Fitting a minibinder to a GNAT acetyltransferase

How can a small helical protein cover greasy side chains, accommodate the charges around them and satisfy the backbone of a neighbouring loop? That is the problem posed by this site on a GNAT family acetyltransferase from the Terrabacteria group.

The target: MKDLLQYRNELLCGEKITLRGTTAEDEAILAKWWNEETMLLGNRSRIVPTFTEENSSLFHSWSSNQARTGFGLTIENKQGEVVGHITAFNLSMPEMIATIGILVGPEHQGKGYGTEAMRKAIRICFEELNAHKVELNVFSYNENAIKMYEKVGFVLEGRRRAASYHHGQFYDVLTMGILREEYFSR

The starting binder, 67 residues long: MARRYREMTEAEYRASEARIDELLRLAKRKGLDSPEFQRRYRAWREEFGNPGQFLLFLDRLGRALES

In silico complex, binder last:
Amino acid sequence: MKDLLQYRNELLCGEKITLRGTTAEDEAILAKWWNEETMLLGNRSRIVPTFTEENSSLFHSWSSNQARTGFGLTIENKQGEVVGHITAFNLSMPEMIATIGILVGPEHQGKGYGTEAMRKAIRICFEELNAHKVELNVFSYNENAIKMYEKVGFVLEGRRRAASYHHGQFYDVLTMGILREEYFSR
Amino acid sequence: MARRYREMTEAEYRASEARIDELLRLAKRKGLDSPEFQRRYRAWREEFGNPGQFLLFLDRLGRALES
């Protein structure tokens, strides 16, 4: 049987990042980035910004970890800086499909933080949460995110044509997923 | 049981947090390999098997024992 500290390190600690519980100080930083990411990349289907105070409450809710349907964790680098946040949600019987959301602060992108955090979240979903499937949505113009998702094992499953309106244009929304048997056969 | 896939009640949340605090104190006093810690840890996991609470417990455990 694995020792609890070893298991904690396997689930939460990578070479570049540690996943940890979210603090109130994190929530303020994440809330500011959330508006920036929503306005620039449209990580969600809605592009209307929300007040920073309300975004802090949203991250607080996502990070309380009181629901049995997922988790929310801060991404911290080895220097102790907040670099992002990762969530899994909507996990429920009978399908057991988890949806993952990830945010990496603009100044922290391109450093492999998102890749490591995503790999840890995928592992948690399959090995601890017993997910059948992990999935996400991504806008077709977000080429860097799509490349990263493919690198960690996501497979394109569908394209919702002209499903998101952003900066005066319609864009496709891609659906990507990983099946449990794909994860465990690697 | 259906309760493993529903949101915790406030009472369940408070009980789980109290057990986590007890587990952390016990881990510091007697170590992770002690029979008392192992028994209480397993009981907590079985009674409150919330994945998010478990992840927070692991995070807090690692931080508590690093000092």

Every structure and outcome here is a computed prediction, not a laboratory measurement. All mutations are in the binder, and each mutant is made from the running best and compared with it.

What does L56F do to the interaction with the target?

Prediction: It loosens the interaction. L56, in the binder's third helix, rests against target N65, and the mutant has no reliable bound structure. A rigid ring may fit poorly where leucine sits.

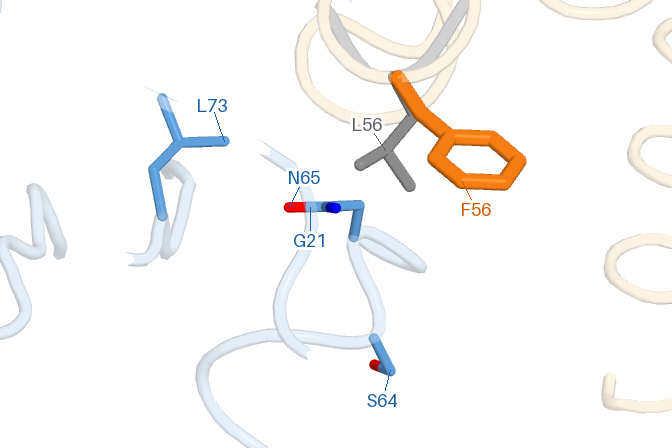
L56F near target G21, S64, N65 and L73, with the old side chain gray, the new one orange and target residues blue. In every panel, a dashed line is a polar contact in that particular model; the text goes by what most predictions agree on, which may be fewer bonds.

Is the L58Q mutant worse at binding than the running best?

Prediction: Yes, far worse. L58, in the same helix, lies against target L4 and R8, and no convincing placement emerges with glutamine. Burying a polar amide here probably costs hydration without repaying it.

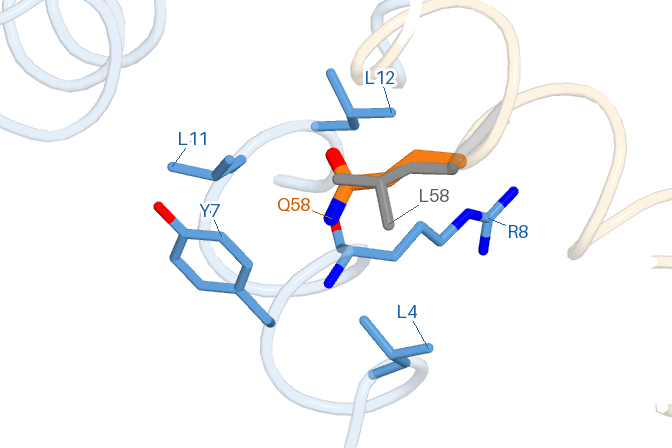
L58Q, laid onto the earlier pose, near target L4, Y7, R8, L11 and L12.

Do Y5M and Y13G together compromise binding?

Prediction: No, the mutant roughly matches the running best. Loop position 5 trades target M93 and M96 for R68, while glycine in the first helix gives up most of the contact with target Q66. Neither tyrosine seems essential, but the starting design stays.

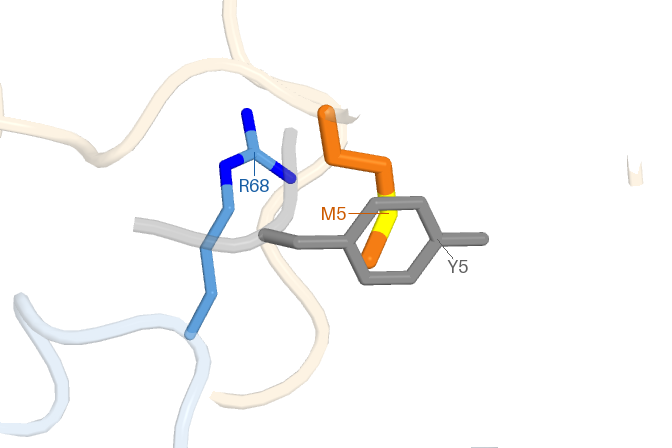
Y5M beside target R68, with the old binder laid onto the new pose.

What happens to binding when the binder carries R45E and L65I?

Prediction: It probably deteriorates. R45, in the second helix, forms a salt bridge with target E128, and L65 covers target L5. The mutant's placement is uncertain. Charge repulsion is a plausible cause, though isoleucine may also fit less well.

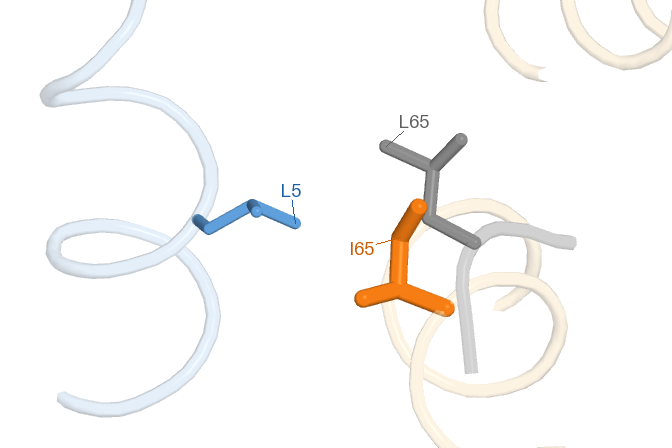
L65I beside target L5.

We need a binder at least as good as the running best. Does Y5R with R6L clear that bar?

Prediction: Yes, and surpasses it. Position 5 leaves target M93 and M96 for a backbone hydrogen bond with target R68. Position 6, already bonded to R68, now pairs with it backbone to backbone, and binder E12 gains a salt bridge to it. The binder's opening loop may be better aligned. Both mutations are carried forward.

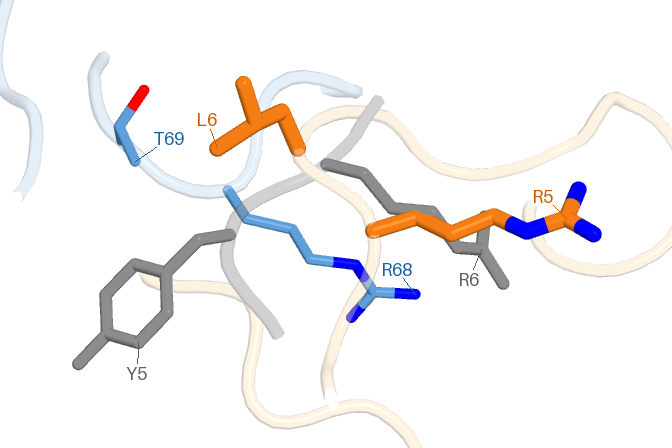
Y5R and R6L near target R68 and T69, with the old binder laid onto the new pose.

Do F54R, L55V and F57W improve recognition of the target?

Prediction: No, recognition worsens greatly, and no dependable complex emerges. In the running best, F54 meets target Y7 and E128, L55 meets target F71 and I124, and F57 meets target L4. Adding charge, shortening one side chain and enlarging another probably disrupts this hydrophobic face, but we cannot apportion the blame.

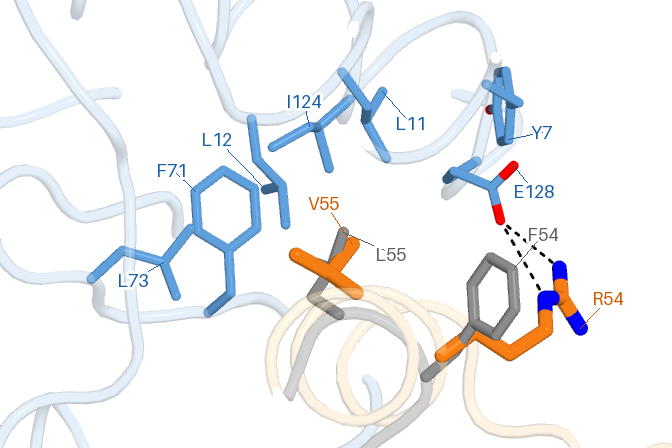
L55V and F54R near target Y7, L11, L12, F71, L73, I124 and E128.

What do Y41Q and F57M do to the interaction?

Prediction: Nothing notable; it holds. Both positions lose their hold on target L4, and binder L61 leaves target L5. New contacts, from binder L6 to target T69 and binder F48 to target R68, may compensate. The mutations are not kept.

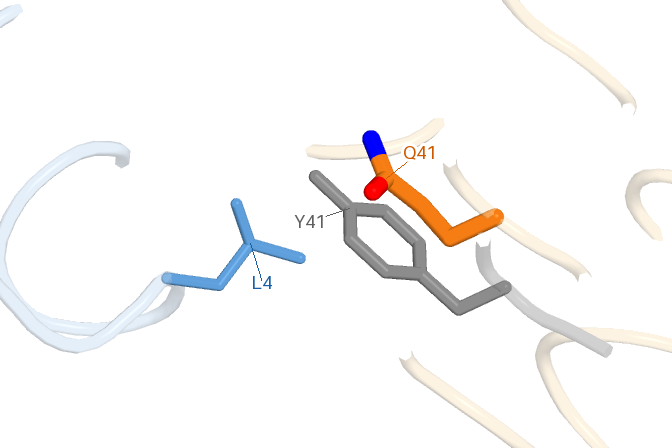
Y41Q beside target L4.

Is the R63N mutant worse at binding than the running best?

Prediction: Yes, it is worse. R63, late in the third helix, sits close to the target's positive R8 and R20, yet it leans on R20 and forms a salt bridge with target E76. Asparagine only grazes R8. Arginine's reach and charge apparently outweigh the repulsion.

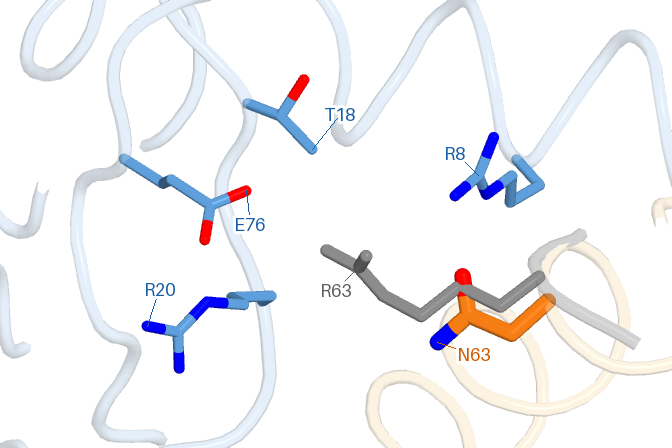
R63N near target R8, T18, R20 and E76.

Does N50Y compromise binding?

Prediction: No, it is an improvement. N50, in the loop before the third helix, hydrogen bonds to the backbone of target N65 and Q66. Tyrosine instead spreads across target Q66, A67 and R68 and hydrogen bonds to R68. This broader contact seems worth losing the old bonds and binder E12's salt bridge. N50Y joins the running best.

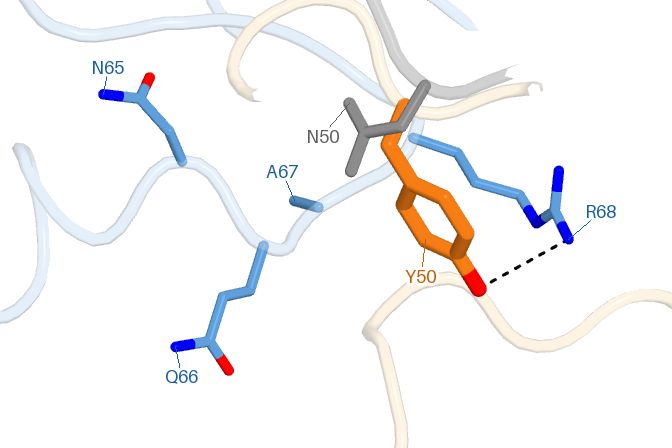
N50Y against target N65, Q66, A67 and R68.

What happens to binding with R45A, Y50E and L65Y?

Prediction: It probably deteriorates sharply. Alanine forfeits the salt bridge to target E128, glutamate at 50 retains only the contact with target R68, and Y65 still touches target L5. Binder L32 and L58 also leave target L4. New polar contacts from binder E10 and E12 apparently cannot cover these losses.

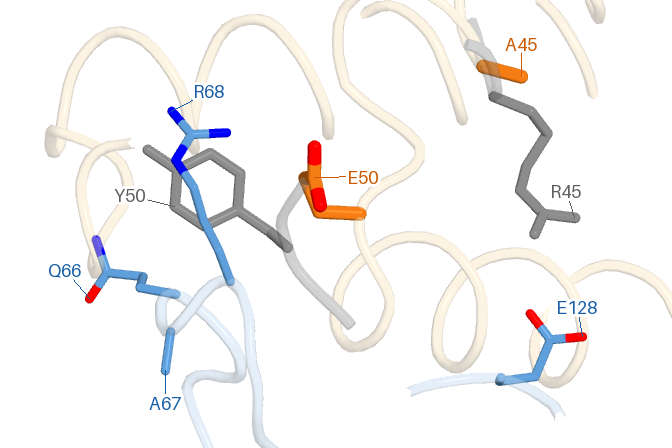
Y50E and R45A near target Q66, A67, R68 and E128.

Does Q53N with R63A at least equal the running best?

Prediction: No, it falls short. Position 53, in the third helix, still bonds to the backbone of target N65, now through its own backbone. A63 reaches neither target R20 nor E76, and binder D59 loses its salt bridge to target R8. This agrees with R63N, though Q53N may contribute.

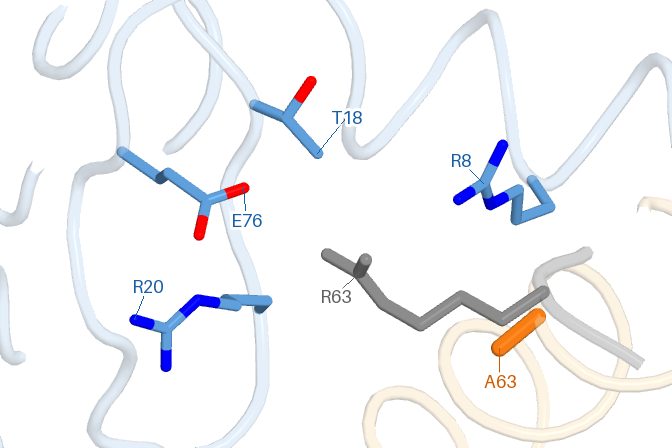
R63A near target R8, T18, R20 and E76.

Do E7R and F54L improve recognition?

Prediction: No; recognition is about the same. Loop position 7 exchanges contact with target A67 for a hydrogen bond to target Q66. L54 still touches target E128, while binder L58 takes up the contact with target Y7. A ring at 54 seems optional, and the running best stands.

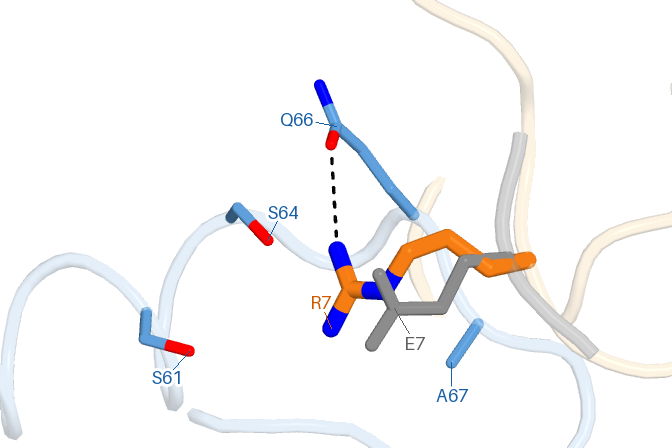
E7R near target S61, S64, Q66 and A67.

What do Y13N, Q53Y and G62E do to the interaction?

Prediction: They loosen it greatly. N13 adds a hydrogen bond to target Q66, and E62, in the third helix, adds a salt bridge to target R8. However, Y53 lies against target N65 and Q66 without glutamine's hydrogen bond, and binder R5 loses its bond to target R68. These exchanges do not clearly explain so large a drop.

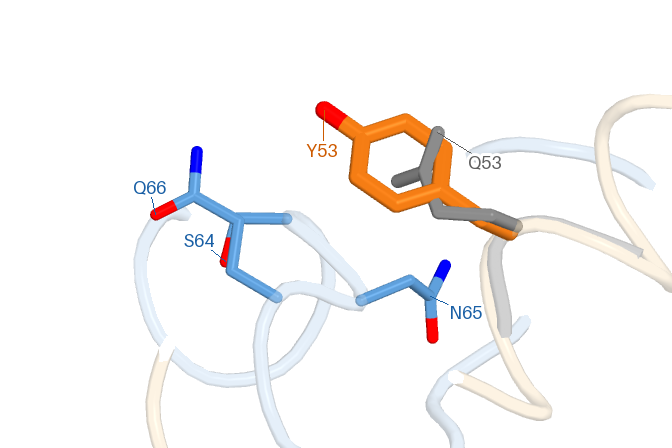
Q53Y near target S64, N65 and Q66.

Is the mutant with Y13L and G52H worse at binding?

Prediction: Yes, far worse, with no trustworthy bound arrangement. In the running best, Y13 touches target Q66, and G52, early in the third helix, brushes target N65, G70 and F71. Since position 13 has already tolerated glycine, crowding by histidine is the likelier cause.

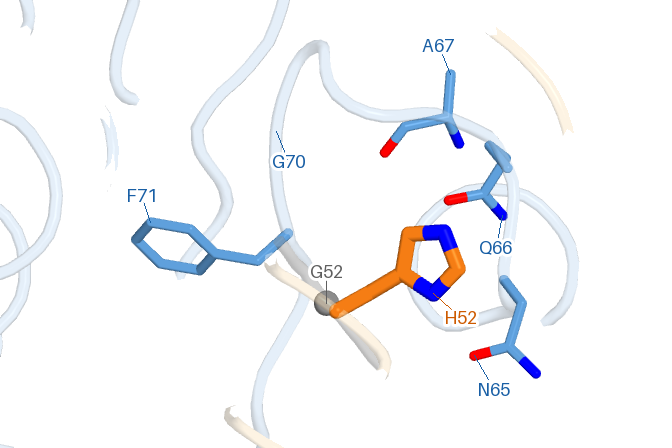
G52H near target N65, Q66, A67, G70 and F71.

Do M8E and G52D compromise binding?

Prediction: Yes, severely, and again the placement is uncertain. M8, in the opening loop, rests on target Q66 and pairs with its backbone. Glutamate may disturb that, while aspartate puts bulk and charge where only glycine sits. Position 52 may lack room, although neither of its substitutions is tested alone.

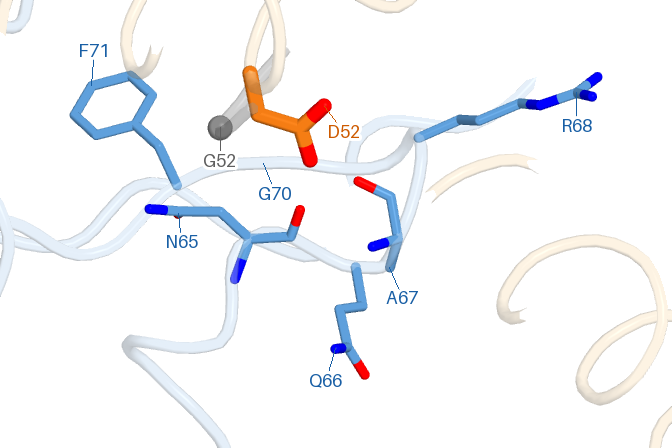
G52D near target N65, Q66, A67, R68, G70 and F71.

What happens to binding with R4H, Y13R and L32I?

Prediction: It probably improves. Histidine at loop position 4 removes a positive charge close to target R68, and R13 keeps the contact with target Q66. I32, in the loop between the first two helices, stays on target L5 but leaves L4. Binder L55 also gains target L73. Relief of repulsion is plausible, but no mutation is isolated. All three are carried forward.

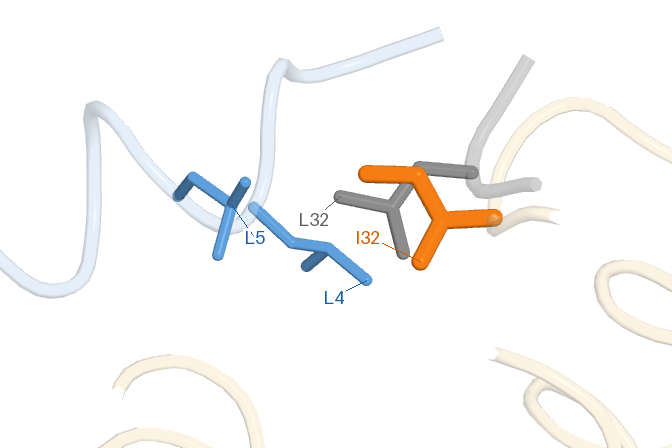
L32I near target L4 and L5.

Does E10Q with Y41I at least equal the running best?

Prediction: No, it falls short. Position 10, in the first helix, loses a faint contact with target Q66. Isoleucine only skims target L4, which tyrosine covers, and binder F57 leaves L4 too. The earlier mutant with Y41Q tolerates similar losses, so these alone do not explain the result.

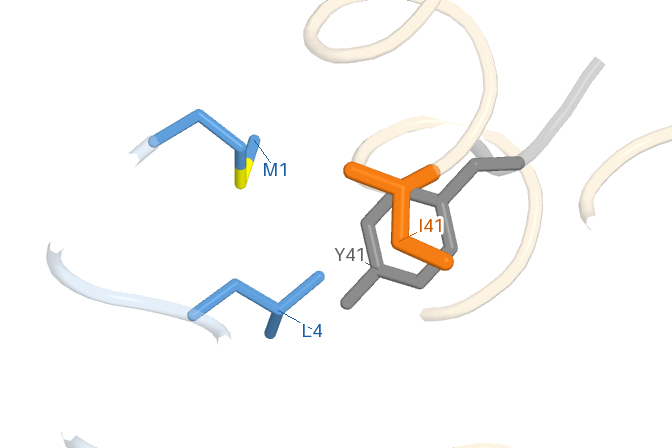
Y41I near target M1 and L4.

The best design overall carries R4H, Y5R, R6L, Y13R, L32I and N50Y. It is predicted to bind far better than the start, with a confidently modelled interface.

Its sequence: MARHRLEMTEAERRASEARIDELLRLAKRKGIDSPEFQRRYRAWREEFGYPGQFLLFLDRLGRALES

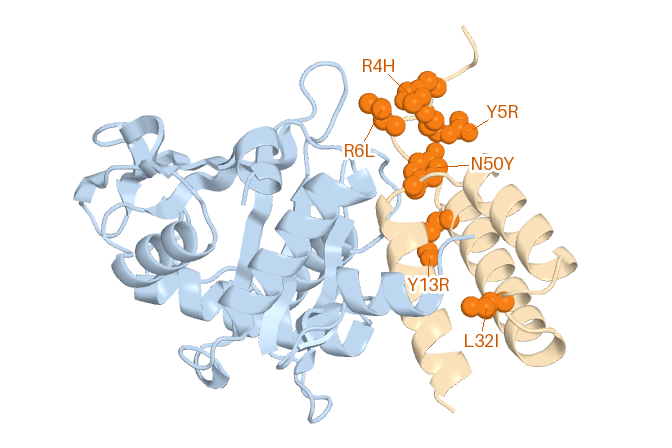
The final complex, with the target pale blue, the binder pale orange and side chains that differ from the start as orange spheres.

So what does this target want? The predictions favor a hydrophobic face on the binder's third helix, with L58 against target L4 and R8, L55 against target F71, L73 and I124, and L61 and L65 over target L5. Binder positions 54 and 57 accept leucine and methionine, respectively, in the combinations tried.

Along the target's loop from N65 to R68, they favor backbone hydrogen bonds from binder positions 5, 6 and 8, tyrosine at 50, glutamine at 53 and probably glycine at 52. Among the charges, they favor binder R63 reaching target E76 and, less certainly, binder R45 reaching target E128.

They argue against a polar side chain at binder position 58, a ring at 56 and a short side chain at 63. More tentatively, they discourage bulk at 52 and positive charge at 4.